The target was the copper resistance protein CopC from an unclassified Alteromonas.

Target sequence: MAIVAGFSQQVLAHVSVTDTTPEDNAMLMASPENVSLTFSKASRVAKLTMKNSQGEKLETDFSPTKEAVVNFTLPISKLNPDTYTVDVTFFGEDGHKMKHSFSFMVH

Starting nanobody binder, numbered sequentially: QVKLQESGGGLVQPGESLTLSCAVSVRLSSILGVGWYRQAPGKQREMVASILISGSTYYLDSVKGRFTVSRDNTKNTVKLQMNSLKPEDTAIYYCNAVGIDDGKLRQYWGQGTQVTVSS

Every structure described here, and every gain or loss in binding, was a computational estimate rather than a measurement.

## Candidate 1: L105P

The predicted binding verdict on L105P was much worse than for the parent, here the starting design. In the binder's CDR3, Leu105 had packed against target Asn25, Ser103 and Phe104 and made a backbone hydrogen bond to Asn25. With proline, no reliable pose emerged. Its ring restricts the backbone and removes the amide hydrogen, either of which may have disturbed this arrangement.

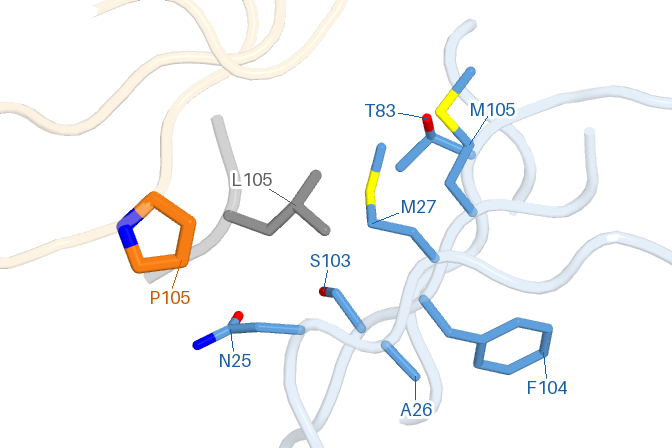
L105P is laid onto the parent's pose near target Asn25, Ser103 and Phe104, with the old side chain gray, the new one orange and target residues blue. In every panel, a dashed line is a polar contact in that particular model; some don't hold up in repeat predictions, and the text doesn't count them.

## Candidate 2: L105V

For L105V, predicted affinity fell far below the parent's, and the model could not place the binder with confidence. Valine keeps the amide hydrogen but is shorter than leucine and branches nearer the backbone. This suggested that reach toward target Ser103 and Phe104 also mattered in the starting pose.

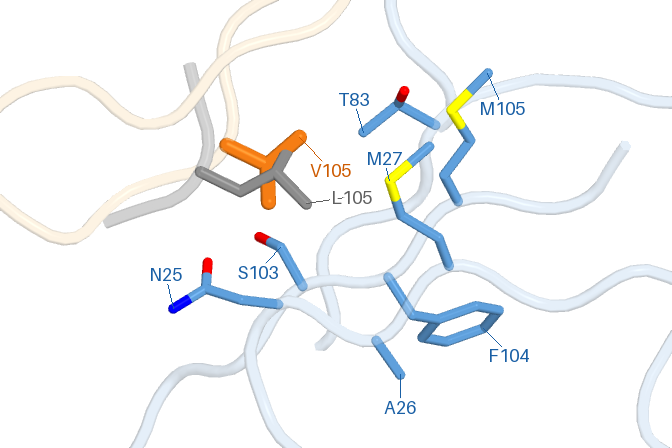
L105V is shown with target Asn25, Ser103 and Phe104.

## Candidate 3: V98I/L105A

V98I/L105A gave a large loss in computed binding, again without a dependable pose. The binder's CDR3 residue Val98, which had rested against target Met105, grew larger, while its Leu105 shrank to a methyl group. Lost packing at binder position 105 would fit the earlier results, but the substitutions were not tested separately.

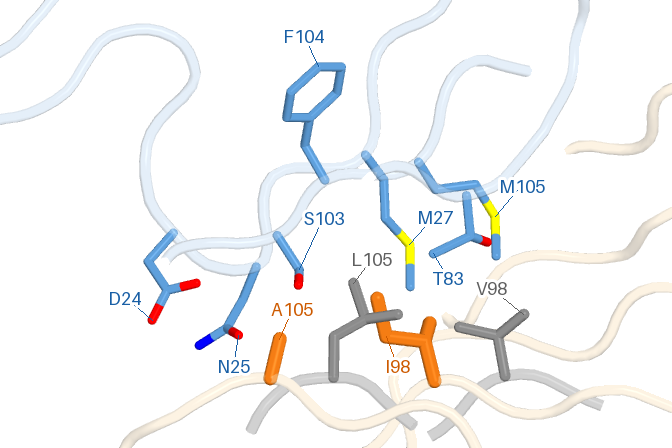
V98I/L105A is shown with target Asn25, Ser103, Phe104 and Met105.

## Candidate 4: L32F

With L32F, predicted binding worsened. Leu32 in the binder's CDR1 had lain against target Met27, and phenylalanine left the pose uncertain. Aromatic rings often pair well with methionine, but this site may have had too little room for a broad, rigid side chain.

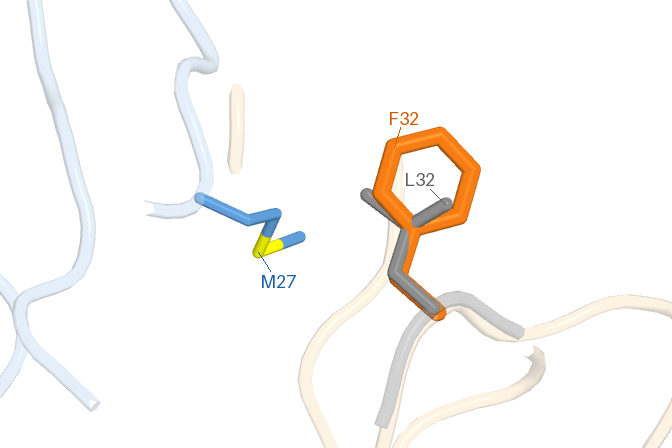
L32F is shown beside target Met27.

## Candidate 5: L32K/Q107M

For L32K/Q107M, predicted affinity rose, and this candidate became the parent. Binder Lys32 kept the contact with target Met27, plausibly through its flexible hydrocarbon stem. In CDR3, Gln107 had touched and hydrogen-bonded to target Thr83; methionine gave up the bond but packed against both Thr83 and target Ser53. Binder Ser50 also gained packing against target His107. Neither substitution could be credited alone.

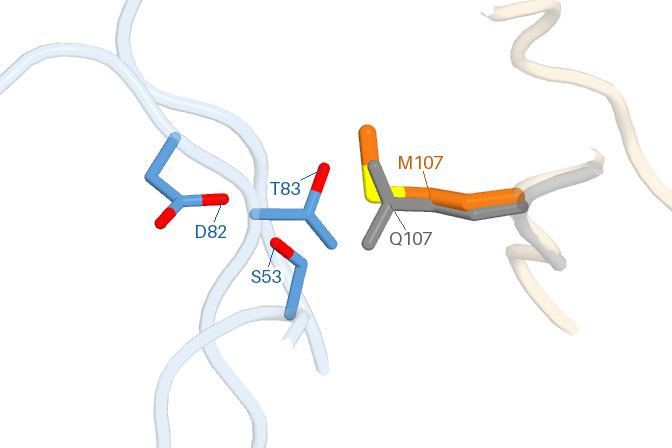
Q107M is shown with target Ser53, Asp82 and Thr83.

## Candidate 6: G99D

G99D produced a gain in modelled binding and was carried forward. This CDR3 position had no persistent contact with the target as either glycine or aspartate, so the contacts did not explain the result. Replacing a flexible glycine might have steadied the loop.

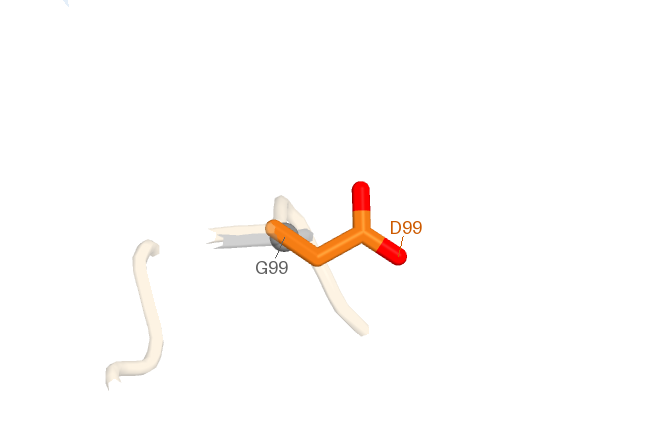
G99D is shown with no target residue close enough to be drawn.

## Candidate 7: L105P

On the new parent, L105P sharply worsened predicted binding. Binder Leu105 had made a backbone hydrogen bond to target Asn25 and packed against Thr83, Ser103 and Phe104. Proline lacked that bond and lay against target Asn25, Met27 and Met105 in a shifted pose.

The binder's framework moved too. Its Tyr37 reached target Pro81 and His107, and its Gln44 switched hydrogen-bond partners from target Glu56 to Asn80. Binder Arg45 left target Gln54, and binder Met47 left Pro81. The new contacts apparently did not make up for the old.

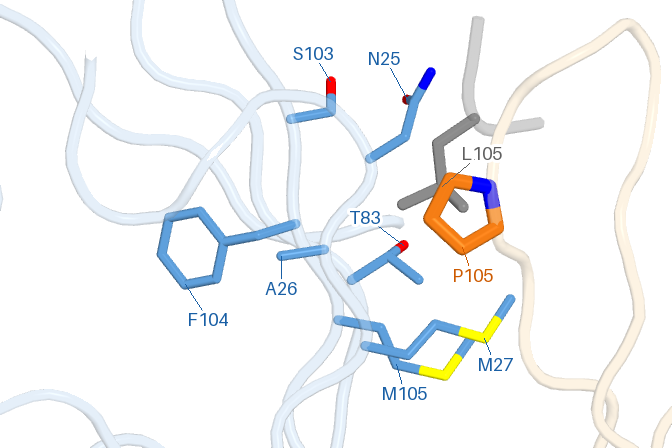
L105P is shown with target Asn25, Met27, Thr83, Ser103, Phe104 and Met105.

## Candidate 8: Y58V

For Y58V, expected affinity dropped steeply, and no convincing pose was found. Tyr58 in the binder's CDR2 had packed against target Pro81 and His107. Valine probably could not replace the reach and flat surface that tyrosine offered those rings.

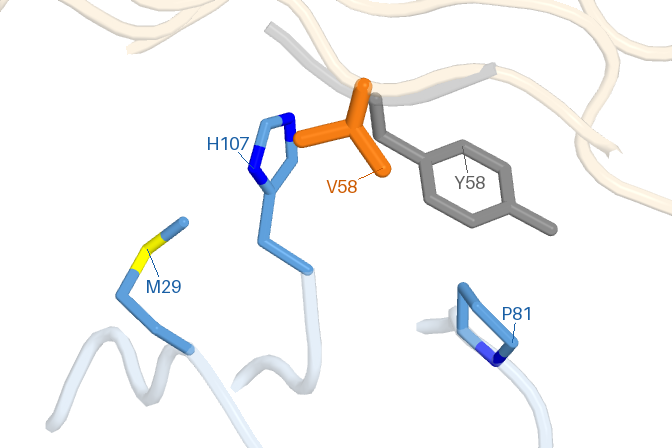
Y58V is laid onto the parent's pose near target Met29, Pro81 and His107.

## Candidate 9: V98T/L105P

V98T/L105P resulted in a loss of computed binding relative to the parent. Binder Thr98 kept valine's contact with target Met105 and added His107. In a shifted pose, binder Pro105 packed against target Asn25, Met27, Thr83, Phe104 and Met105, and the backbone hydrogen bond moved from Asn25 to Thr83.

The framework lost the same contacts as in candidate 7, while binder Tyr37 met target Pro81 and His107, now hydrogen-bonding to the latter. The loss was smaller than with L105P alone, so threonine seemed to soften it.

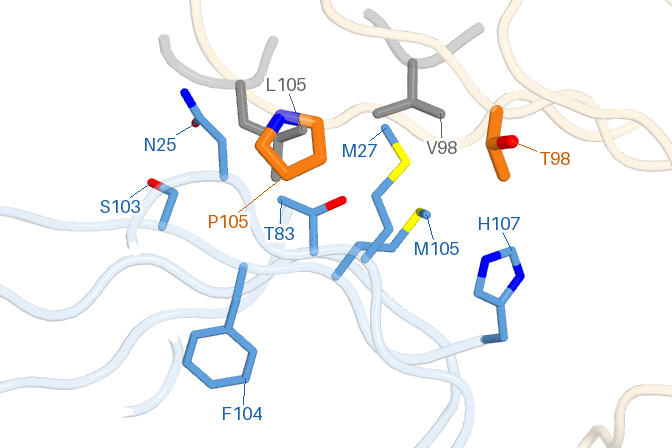
V98T/L105P is shown with target Asn25, Thr83, Met105 and His107.

## Candidate 10: G33L

The predicted verdict on G33L was much weaker binding, with no trustworthy pose. Gly33 in the binder's CDR1 had made no lasting target contact, so no lost interaction accounted for this. Leucine may have crowded the interface or distorted the loop.

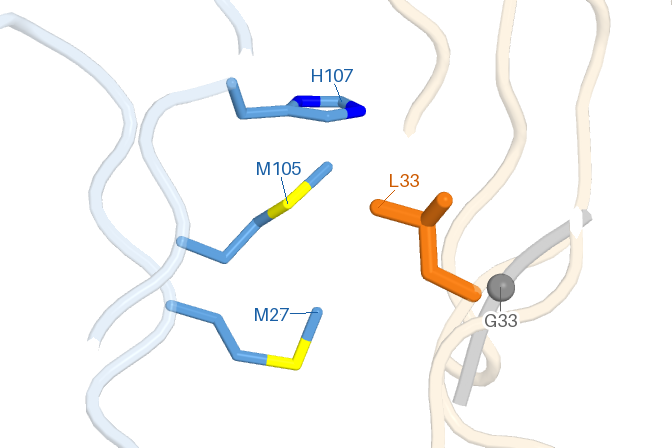
G33L is shown with target Met27, Met105 and His107.

## Candidate 11: S50G/M107T

For S50G/M107T, modelled affinity fell a long way, and the pose was unresolved. Ser50 in the binder's CDR2 had touched and hydrogen-bonded to target His107, while binder Met107 had packed against target Thr83. Glycine removed the hydroxyl and threonine shortened the reach; either could have been responsible.

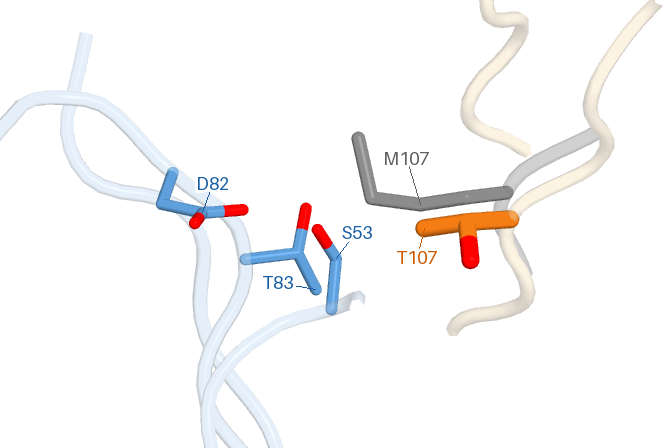
M107T is shown with target Ser53, Asp82 and Thr83.

## Candidate 12: S50H/L105P

S50H/L105P brought a gain in predicted binding and became the parent. Binder His50 packed against target His107 without serine's hydrogen bond. Binder Pro105 lost the backbone bond to target Asn25, but kept leucine's packing against Thr83, Ser103 and Phe104 and extended it to Asn25 and Met105. The pose shifted: binder Tyr37 packed against target Pro81 and His107 and hydrogen-bonded to His107, while the earlier contacts of binder Gln44, Arg45 and Met47 disappeared.

L105P alone had fared far worse on the same parent, so His50 made the difference when proline was present. Its ring may have supported the shifted pose, although S50H was never tested alone.

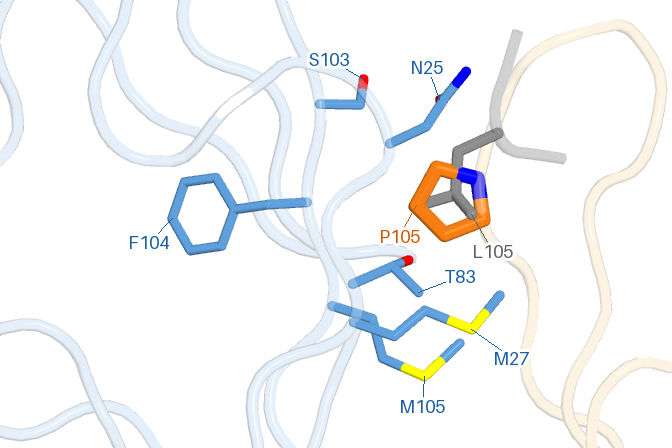
L105P is shown with target Asn25, Thr83, Ser103, Phe104 and Met105.

## Candidate 13: V98A/M107L

With V98A/M107L, computed binding worsened greatly, and the binder had no well-defined placement. In the parent, binder Val98 touched target Met105 and His107, and binder Met107 touched target Asp82 and Met105. Shortening one side chain and branching the other may have spoiled the packing around target Met105, though their separate effects were unknown.

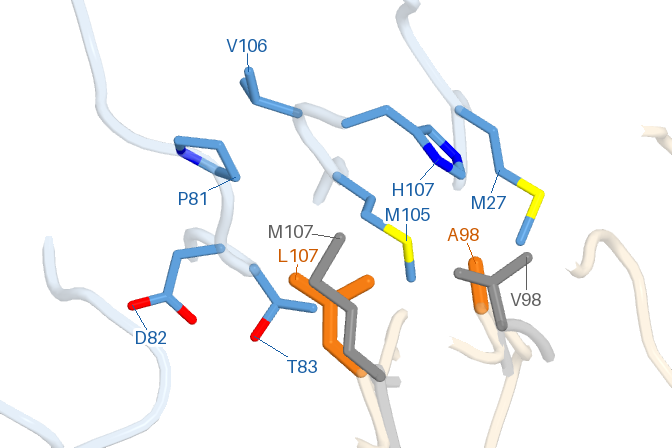
V98A/M107L is shown with target Asp82, Met105 and His107.

## Candidate 14: G103S/P105V

For G103S/P105V, predicted affinity fell. In the binder's CDR3, Ser103 preserved glycine's backbone hydrogen bond to target Asn25. Binder Val105 kept most of proline's packing, exchanged target Met105 for Met27, and made a backbone hydrogen bond to target Ser103.

As the pose shifted, binder Met47 regained target Pro81, binder His50 hydrogen-bonded to target His107, and binder Leu52 reached target Met105. Binder Tyr37, however, lost its hold on Pro81 and His107, which may have outweighed those additions.

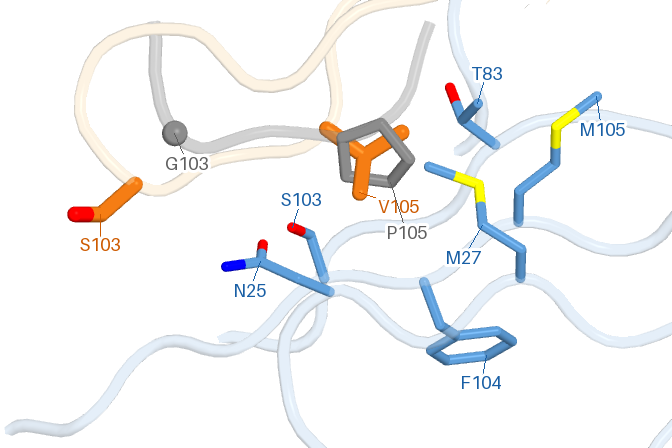
G103S/P105V is shown with target Asn25, Met27, Ser103 and Met105.

## Candidate 15: G103L

G103L led to a large loss in expected binding. Where binder Gly103 had made a backbone hydrogen bond to target Asn25, leucine only grazed that residue. Binder Leu52 also lost target Met29, although binder Pro105 gained a backbone bond to target Thr83. Since serine had preserved the Asn25 bond, leucine's bulk was the likely problem.

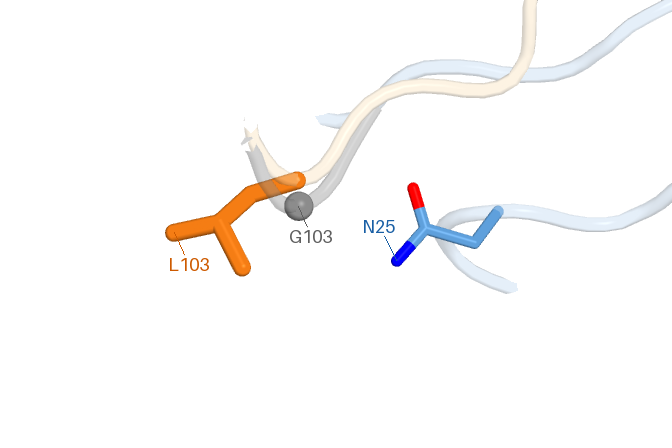
G103L is shown beside target Asn25.

## Candidate 16: P105V/M107F

The verdict on P105V/M107F was much poorer predicted binding, in a different pose. Binder Val105 made a backbone hydrogen bond to target Asn25 and packed against Met27 and Ser103, but lost proline's packing against Asn25, Thr83, Phe104 and Met105. Binder Phe107 kept methionine's contacts with target Asp82 and Met105 and added Ser53 and Thr83. The ring's wider coverage apparently could not offset the rearrangement, though neither substitution was isolated.

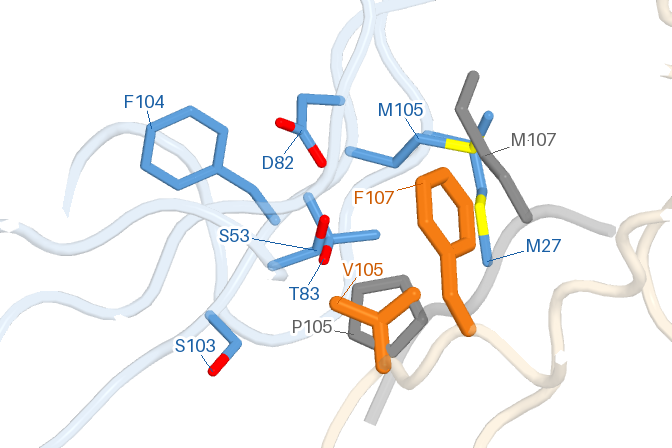
P105V/M107F is shown with target Met27, Asp82, Thr83, Ser103 and Met105.

## The resulting design

The best design was candidate 12, carrying L32K/S50H/G99D/L105P/Q107M. It was predicted to bind far better than the starting nanobody, with moderate confidence in the interface.

Final sequence: QVKLQESGGGLVQPGESLTLSCAVSVRLSSIKGVGWYRQAPGKQREMVAHILISGSTYYLDSVKGRFTVSRDNTKNTVKLQMNSLKPEDTAIYYCNAVDIDDGKPRMYWGQGTQVTVSS

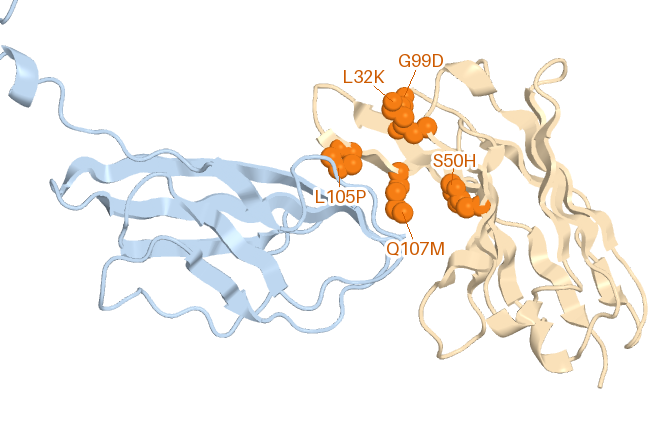
The whole final complex is shown with the target pale blue, the binder pale orange and the side chains that differ from the start as orange spheres.

The predictions favored a binder that covered the target strand running from Ser103 through Met105, together with nearby Asp82 and Thr83. Binder Val98, Pro105 and Met107 supplied this largely nonpolar packing, with proline favored only alongside His50. Around target His107, they favored the rings of binder His50 and Tyr37, the latter also offering a hydrogen bond and reaching target Pro81.

At the target loop bearing Asn25, Met27 and Met29, the preferred design used Gly103 for a backbone hydrogen bond, Ile100 and flexible Lys32 for packing, and Leu52 and Tyr58 against Met29. Binder Asp99 was favored despite making no steady contact.

The predictions argued against an aromatic ring at binder position 32, bulky residues at 33 or 103, and a short side chain at 58. Valine or alanine at binder position 105, and threonine, leucine or phenylalanine at 107, appeared only in poorer candidates, though mostly alongside another substitution.